Engineer: The target is a DUF952 domain-containing protein from Alphaproteobacteria.

Target sequence: MPLIFKIESESVWREAVATGWYAGADVDRSDGFVHFSTAQQITETAQRHFRGRAGLLAVAFEASDFGDRLVWEPSRGGALFPHLYPAAEGARIGLDPTRALWTMELPLGSDGVPIIPDRILAC

Starting Fv, numbered sequentially along each chain: VH: EVQLQQSGPELVQPGASVKISCKTSGYAFNFPKIHWVKQSHGKSLEWIGGIGDRFGSTSYKQSFKDKATLTVDKSSSTAYMELNSLTSEDSAVYYCATHDYDYWGQGTLVTVSA VL: DILLTQSPAILSVSPGERVSFSCRASQSVYNYLHWFQQRINGSPRLLIEYADQSVSGIPSRFSGSGSGTDFTLTINSVESEDIADYYCQQGLSLPHTFGSGTKLEIK

Folding the sequences together gives this model.
């Protein structure tokens, strides 16, 4: 199973670590699952959804750590994307932030797109 | 190849209930997540709520929380919306759509007679 | 709730003309703004997703632009089959919301 990545604001991630629960971004709660990207997907995700947004982290996870909560589903464009569903009926979406392997800052490039570090791209 | 087929039009009296079906086909596995949308005559589209696949989790716009009930029957690949305590304000076309809104049902006209 | 305001309410153009539809959000939706076409007696049809991304099966004359709060749908050269209502929709947060619509008429 590959590494998977969540792009999130540093302040939101820090709060999740402090409280013990990451509840997803607004769009994740709207959709009912946490959206992730693979190393092959994250550059396009940053370009399409995060242009102009400073203060971002990429948070790395081991896909196999989520078991059957992680479902690979077609998104627009037909490629399979990892989606993390709630653990049980009635449970909230999200994850325990102690599952994170590491984080990396995503500084804005001169074109306003968050830069994906080579460490992530090599995964 | 994905198709959403809705039940036919309904003419009902005030105070009654109606249950609209949305049968899905052409989806490879997992029942798709379904949104329900209201369109009153000559008006824009209004999101009612959505129902997810894995645990039947529901979300509702607050104004519809006591009006609409969303359910699924996975064995028949059919989503349902029940509207209760109908008034003339509920007369509209109701659509089901897949999660990404890339497939829509044909619409179900509900008319609440005076 | 995020309000989407579409303008103008009606566009009347001749075949072959370029036309643009405006959608403004009451707060940033980043690129989570989508465009739909609805022909008379028809269901909505997805035209453009994520502000400017093409959708399979949609003619190339349709394009989108914008981000944040200001979005535009453009038909480069209008055809008679484009007579319809056009809606924007935000998918960033619940409740999902739709704009009031713009009716396209062909002279």
């Amino acid at each position: 199973m590959p590494l998977i990545f969540k792009i999130e604001s540093e302040s939101v991630w820090r709060e999740a670590v402090a409280t013990g629960w990451y509840a997803g971004a607004d769009v994740d709660r709207s959709d009912g699952f946490v959206h992730f990207s693979t190393a092959q997907q994250i550059t396009e995700t940053a370009q399409r959804h995060f242009r102009g947004r400073a203060g971002l982290l990429a948070v790395a996870f081991e896909a196999s750590d989520f078991g059957d909560r992680l479902v690979w589903e077609p998104s627009r464009g037909g490629a399979l994307f990892p989606h993390l569903y709630p653990a049980a009926e009635g449970a909230r979406i999200g994850l325990d932030p102690t599952r994170a392997l590491w984080t990396m800052e995503l500084p804005l490039g001169s074109d306003g797109v968050p830069i994906i570090p080579d460490r992530i791209l090599a995964c | 190849e994905v198709q959403l087929q809705q039940s036919g039009p309904e003419l009902v009296q005030p105070g009654a209930s109606v249950k609209i079906s949305c049968k899905t086909s052409g989806y490879a596995f997992n029942f798709p997540k379904i949104h329900w949308v209201k369109q009153s005559h000559g008006k824009s589209l209004e999101w009612i709520g959505g129902i997810g696949d894995r645990f039947g989790s529901t979300s509702y716009k607050q104004s519809f929380k006591d009006k609409a009930t969303l359910t699924v029957d996975k064995s028949s690949s059919t989503a349902y919306m029940e509207l209760n305590s109908l008034t003339s304000e509920d007369s509209a076309v109701y659509y089901c759509a897949t999660h990404d809104y890339d497939y829509w049902g044909q619409g179900t006209l509900v008319t609440v007679s005076a | 709730d995020i309000l989407l305001t579409q303008s103008p309410a009606i566009l009347s153009v001749s075949p072959g003309e370029r036309v643009s539809f405006s959608c403004r959000a009451s707060q940033s939706v980043y690129n989570y703004l989508h465009w739909f076409q609805q022909r008379i007696n028809g269901s909505p049809r997805l035209l453009i997703e994520y502000a400017d991304q093409s959708v399979s099966g949609i003619p190339s004359r349709f394009s989108g632009s914008g981000s944040g709060t200001d979005f535009t749908l453009t038909i480069n050269s209008v055809e008679s089959e484009d007579i319809a209502d056009y809606y924007c929709q935000q998918g960033l947060s619940l409740p999902h919301t739709f704009g009031s619509g713009t009716k396209l008429e062909i002279k």

Analyst: All structures and outcomes here are computed, not measured by experiment.

Engineer: How does VL H34W+L92F+S93K affect the bound state?

Analyst: It is predicted to destabilise it. VL H34 hydrogen-bonds to target R76, VL L92 contacts target D26 and V27, and VL S93 grazes target S30. The larger replacements may crowd this surface, but the variant has no reliable pose to show it.

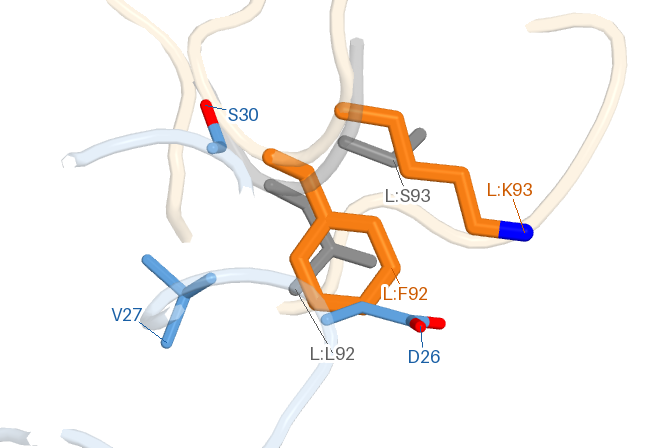
VL L92F+S93K near target D26, V27 and S30, with old side chains gray, new ones orange and target residues blue. These views use one predicted model apiece and draw its polar contacts as dashes; only those that persist from model to model count as bonds in the text.

Engineer: Would VH R54I+F55R count as affinity-maturing?

Analyst: No, predicted affinity erodes. Isoleucine cannot make VH R54's hydrogen bond to the target D68 backbone, and arginine may suit target A87 and A88 less than the phenyl ring does. The variant's placement is uncertain, so both are inferences.

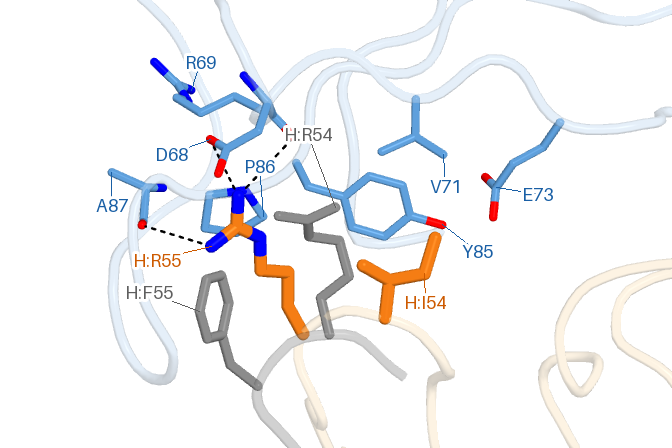
VH R54I+F55R near target D68, V71, Y85 and A87.

Engineer: Is VL E49W+L94F worth synthesizing for tighter binding?

Analyst: No, it is expected to bind worse. Tryptophan forfeits the salt bridge from framework VL E49 to target R76, while phenylalanine adds bulk where VL L94 meets target S30. With no dependable pose, the cause stays open.

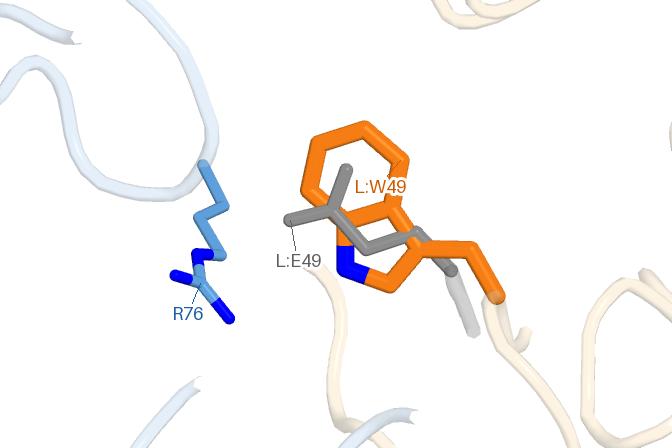
VL E49W beside target R76.

Engineer: Might VH F55W+D100F bind more poorly?

Analyst: No, it is predicted to bind better, and becomes the working design. VH W55 retains target A87 and A88, reaches E89 and hydrogen-bonds to the P86 backbone, plausibly using its broader ring and indole NH. VH F100 keeps the aspartate's packing and backbone hydrogen bond with target R76. Either replacement could contribute.

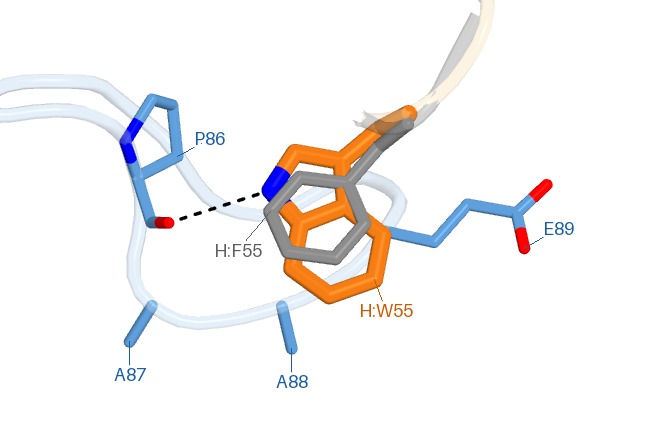
VH F55W against target P86, A87, A88 and E89.

Engineer: What does VL Y30L+Y50W+S93A do to the complex?

Analyst: It is predicted to destabilise it greatly. The round removes tyrosines lying against target R53 (VL Y30) and target H49 and R76 (VL Y50), plus the serine near target S30. No trustworthy pose emerges to explain the loss.

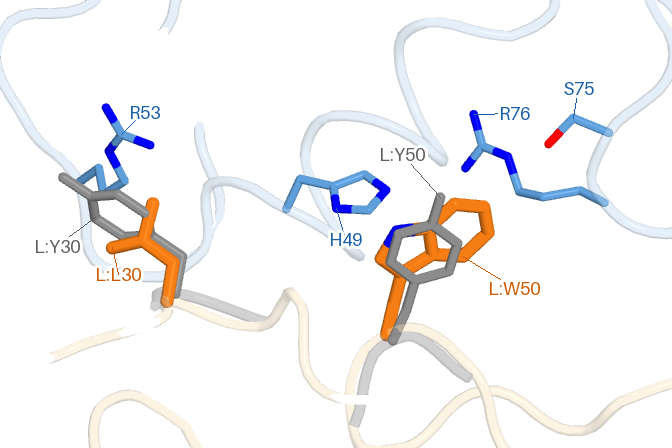
VL Y30L+Y50W near target H49, R53 and R76.

Engineer: Does VH K33L with VL Y30S+S93N mature affinity?

Analyst: No, predicted affinity falls sharply. Leucine cannot supply the hydrogen bond VH K33 now gives the target S30 backbone, and serine offers target R53 little surface. The pose is again unresolved, so blame cannot be assigned.

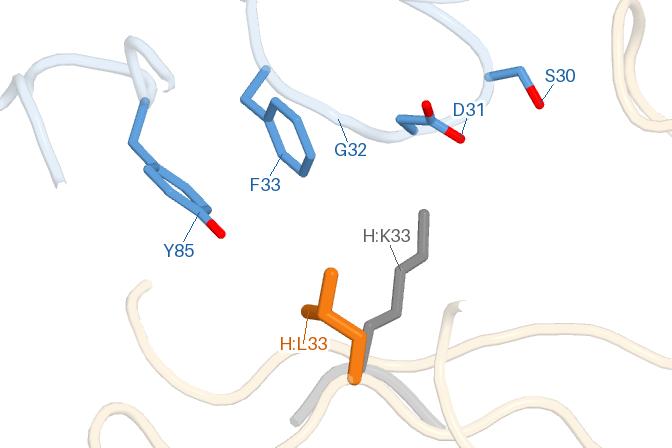
VH K33L, overlaid on the earlier design's pose, near target S30, D31 and F33.

Engineer: Is VH F100Y with VL Y32F worth making?

Analyst: Probably not; predicted binding is about unchanged, so the working design stays. VH Y100 loses the hold on target R76 and only brushes it and nearby residues. VL F32 still rests on target V27, suggesting that contact needs no hydroxyl.

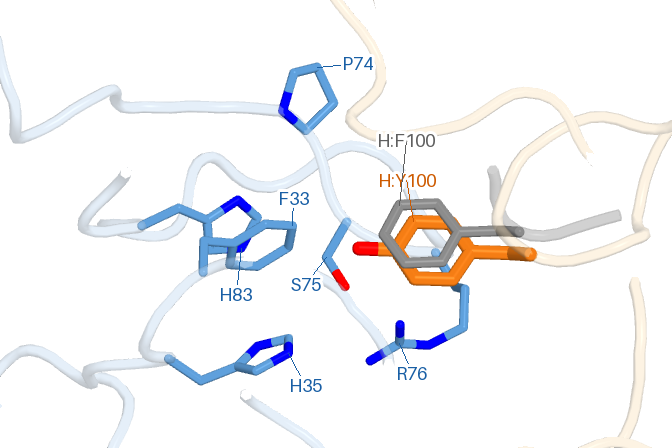
VH F100Y near target F33, P74, R76 and H83.

Engineer: Should I expect poorer binding from VH P32Y+D102E?

Analyst: No, modelled binding improves, and both replacements are kept. The proline made no lasting contact, whereas VH Y32 packs against target F33, E73 and H83 and hydrogen-bonds to the P74 backbone. Neighbouring VH F31 also gains target E73 and Y85. Position 102 makes no consistent contact either way, so the tyrosine is the likelier cause, though it is not isolated.

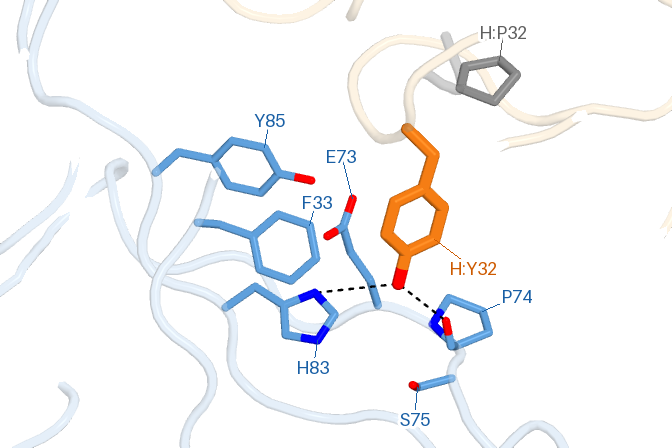
VH P32Y among target F33, E73, P74 and H83.

Engineer: How would you characterise the bound state with VH F29S+G52L?

Analyst: Essentially unaltered in the prediction, so neither is kept. VH position 29 stays out of steady contact, while VH L52 newly meets target G32 and Y85. Other contacts shift too: VH W55 gains target Y85, but VH F31 loses target E73 and Y85, and VH Y32 loses target F33. Gains and losses may cancel.

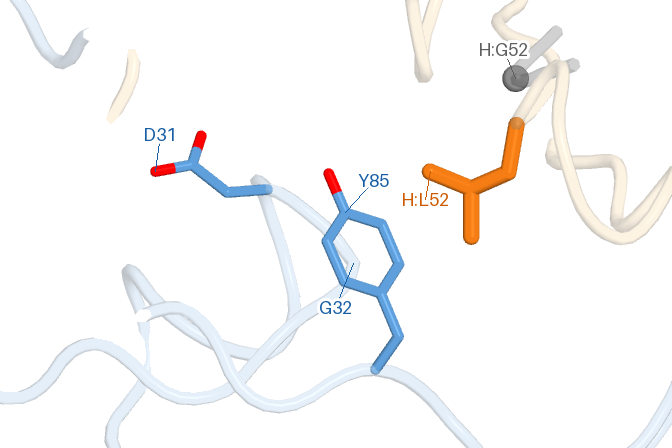
VH G52L near target D31, G32 and Y85.

Engineer: Is VH W55F with VL L94D affinity-maturing?

Analyst: No, it lowers predicted affinity. The smaller ring gives up target P86 and A87, including the hydrogen bond. VL D94 gains a hydrogen bond to target S30, but VL G91 loses its own. This fits a preference for tryptophan at VH 55, although the aspartate may share the blame.

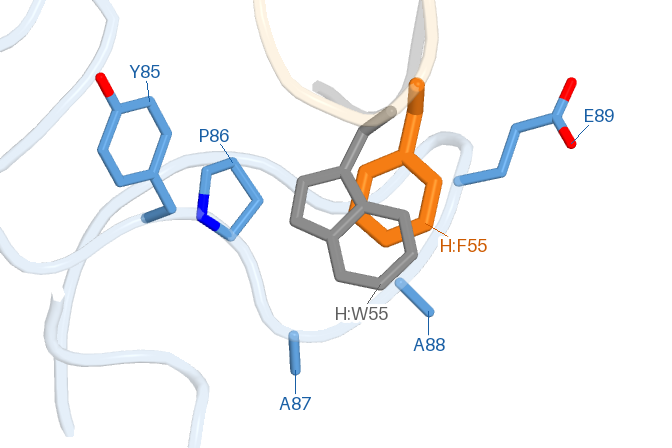
VH W55F along target P86, A87, A88 and E89.

Engineer: Would VH R54I with VL G91W merit synthesis?

Analyst: No, it is expected to bind far worse. VH I54 keeps target Y85 but loses the bond to the D68 backbone. VL W91 adds packing on target V27 and D31 and still bonds to S30. The missing arginine may matter, or tryptophan may strain a site that held glycine.

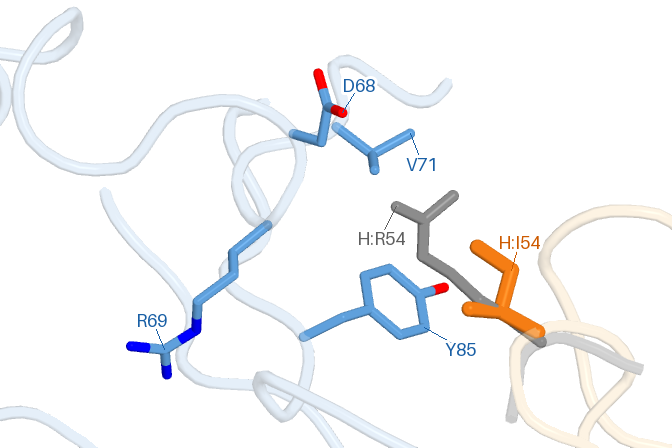
VH R54I near target D68, V71 and Y85.

Engineer: Could VH H99A with VL S93E weaken binding?

Analyst: Yes, much poorer binding is expected. Alanine loses VH H99's hydrogen bond and packing with target D31, and VH Y32 slips off target F33 and H83. VL E93 also puts negative charge near target D26, where repulsion is plausible.

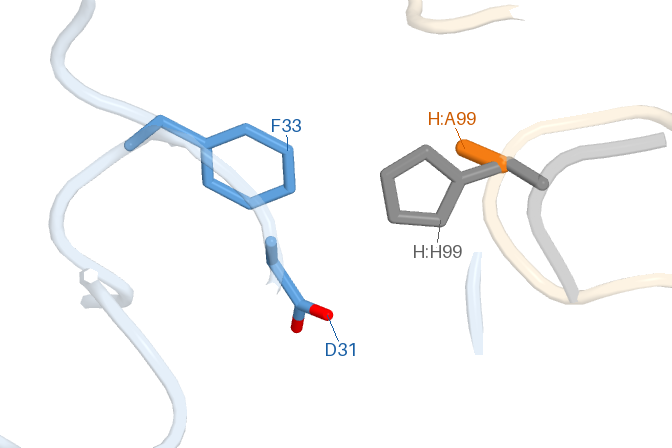
VH H99A near target D31 and F33.

Engineer: And the bound state with VH H99I and VL Y30D?

Analyst: It is predicted to be about as stable, so the working design stands. VH I99 exchanges target D31 for packing on F33, and VL D30 only skims target R53. VH F31 and Y32 also lose contacts. Neither the histidine's hydrogen bond nor the VL Y30 ring appears essential; isoleucine may provide bulk that alanine lacks.

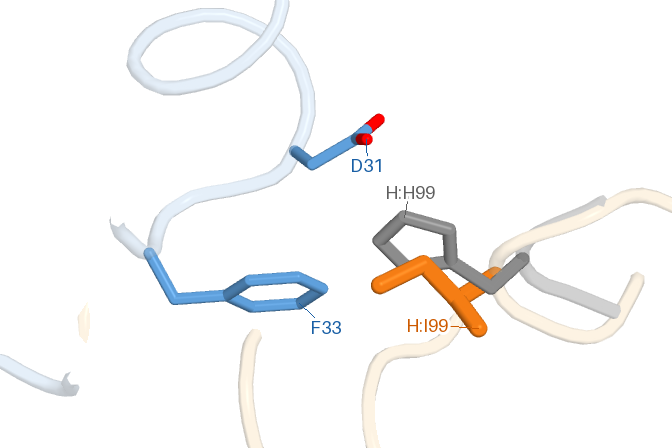
VH H99I near target D31 and F33.

Engineer: Does VH F29S+N30V+S57R mature affinity?

Analyst: Yes, predicted affinity rises greatly, and all three are kept. None of the original residues held a steady contact. Now VH S29 hydrogen-bonds to target E73, and the long VH R57 reaches the target A91 backbone, while VH V30 stays uninvolved. VL E49 gains a salt bridge to target R48, though VH F31 and R54 lose some contacts. VH F29S made no such bond alongside G52L, so its role seems to depend on context.

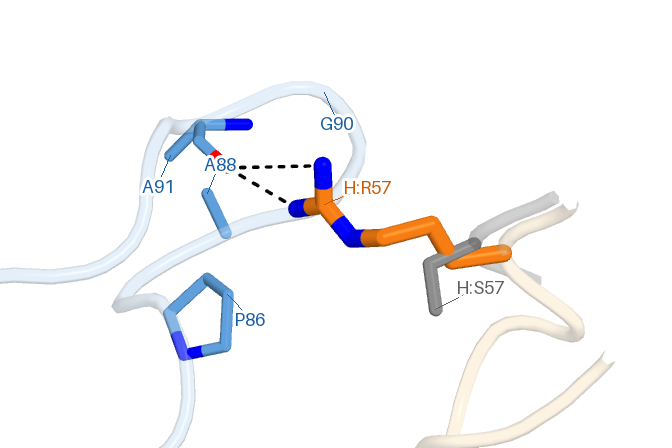
VH S57R near target P86, A88, G90 and A91.

Engineer: Which design is best overall?

Analyst: This last one, with a confident modelled interface and far better predicted binding than the start. It carries VH F29S+N30V+P32Y+F55W+S57R+D100F+D102E, with VL unchanged.

Final sequence: VH: EVQLQQSGPELVQPGASVKISCKTSGYASVFYKIHWVKQSHGKSLEWIGGIGDRWGRTSYKQSFKDKATLTVDKSSSTAYMELNSLTSEDSAVYYCATHFYEYWGQGTLVTVSA VL: DILLTQSPAILSVSPGERVSFSCRASQSVYNYLHWFQQRINGSPRLLIEYADQSVSGIPSRFSGSGSGTDFTLTINSVESEDIADYYCQQGLSLPHTFGSGTKLEIK

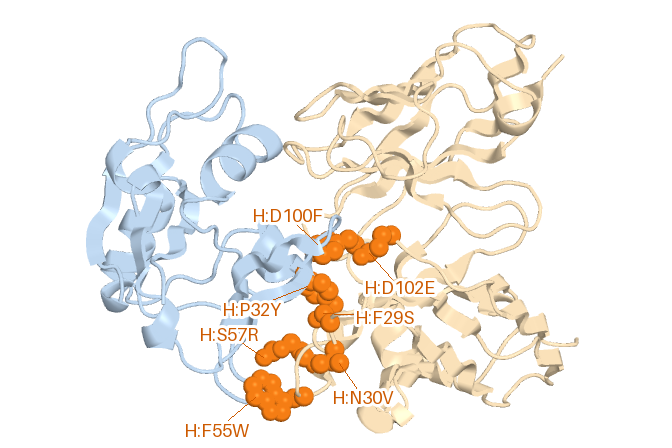
The final complex, with the target pale blue, the binder pale orange and changed side chains as orange spheres.

Engineer: What does this target want from a binder?

Analyst: The predictions favor aromatics that also hydrogen-bond: tyrosine at VH 32 against target F33, E73, P74 and H83, and tryptophan at VH 55 along target P86 to E89. They favor long donors at VH K33, R54 and R57 for the target backbone at S30, D68 and A91, serine at VH 29 for target E73, and histidine or isoleucine at VH 99.

They also favor retaining VL E49 for target R48 and R76, VL Y50 for target H49, and VL G91, L92 and L94 along target D26, V27 and S30. Avoid extra bulk in that VL loop, an acid near target D26, alanine at VH 99 and loss of VH R54. Every round combines replacements, so these individual preferences remain inferences.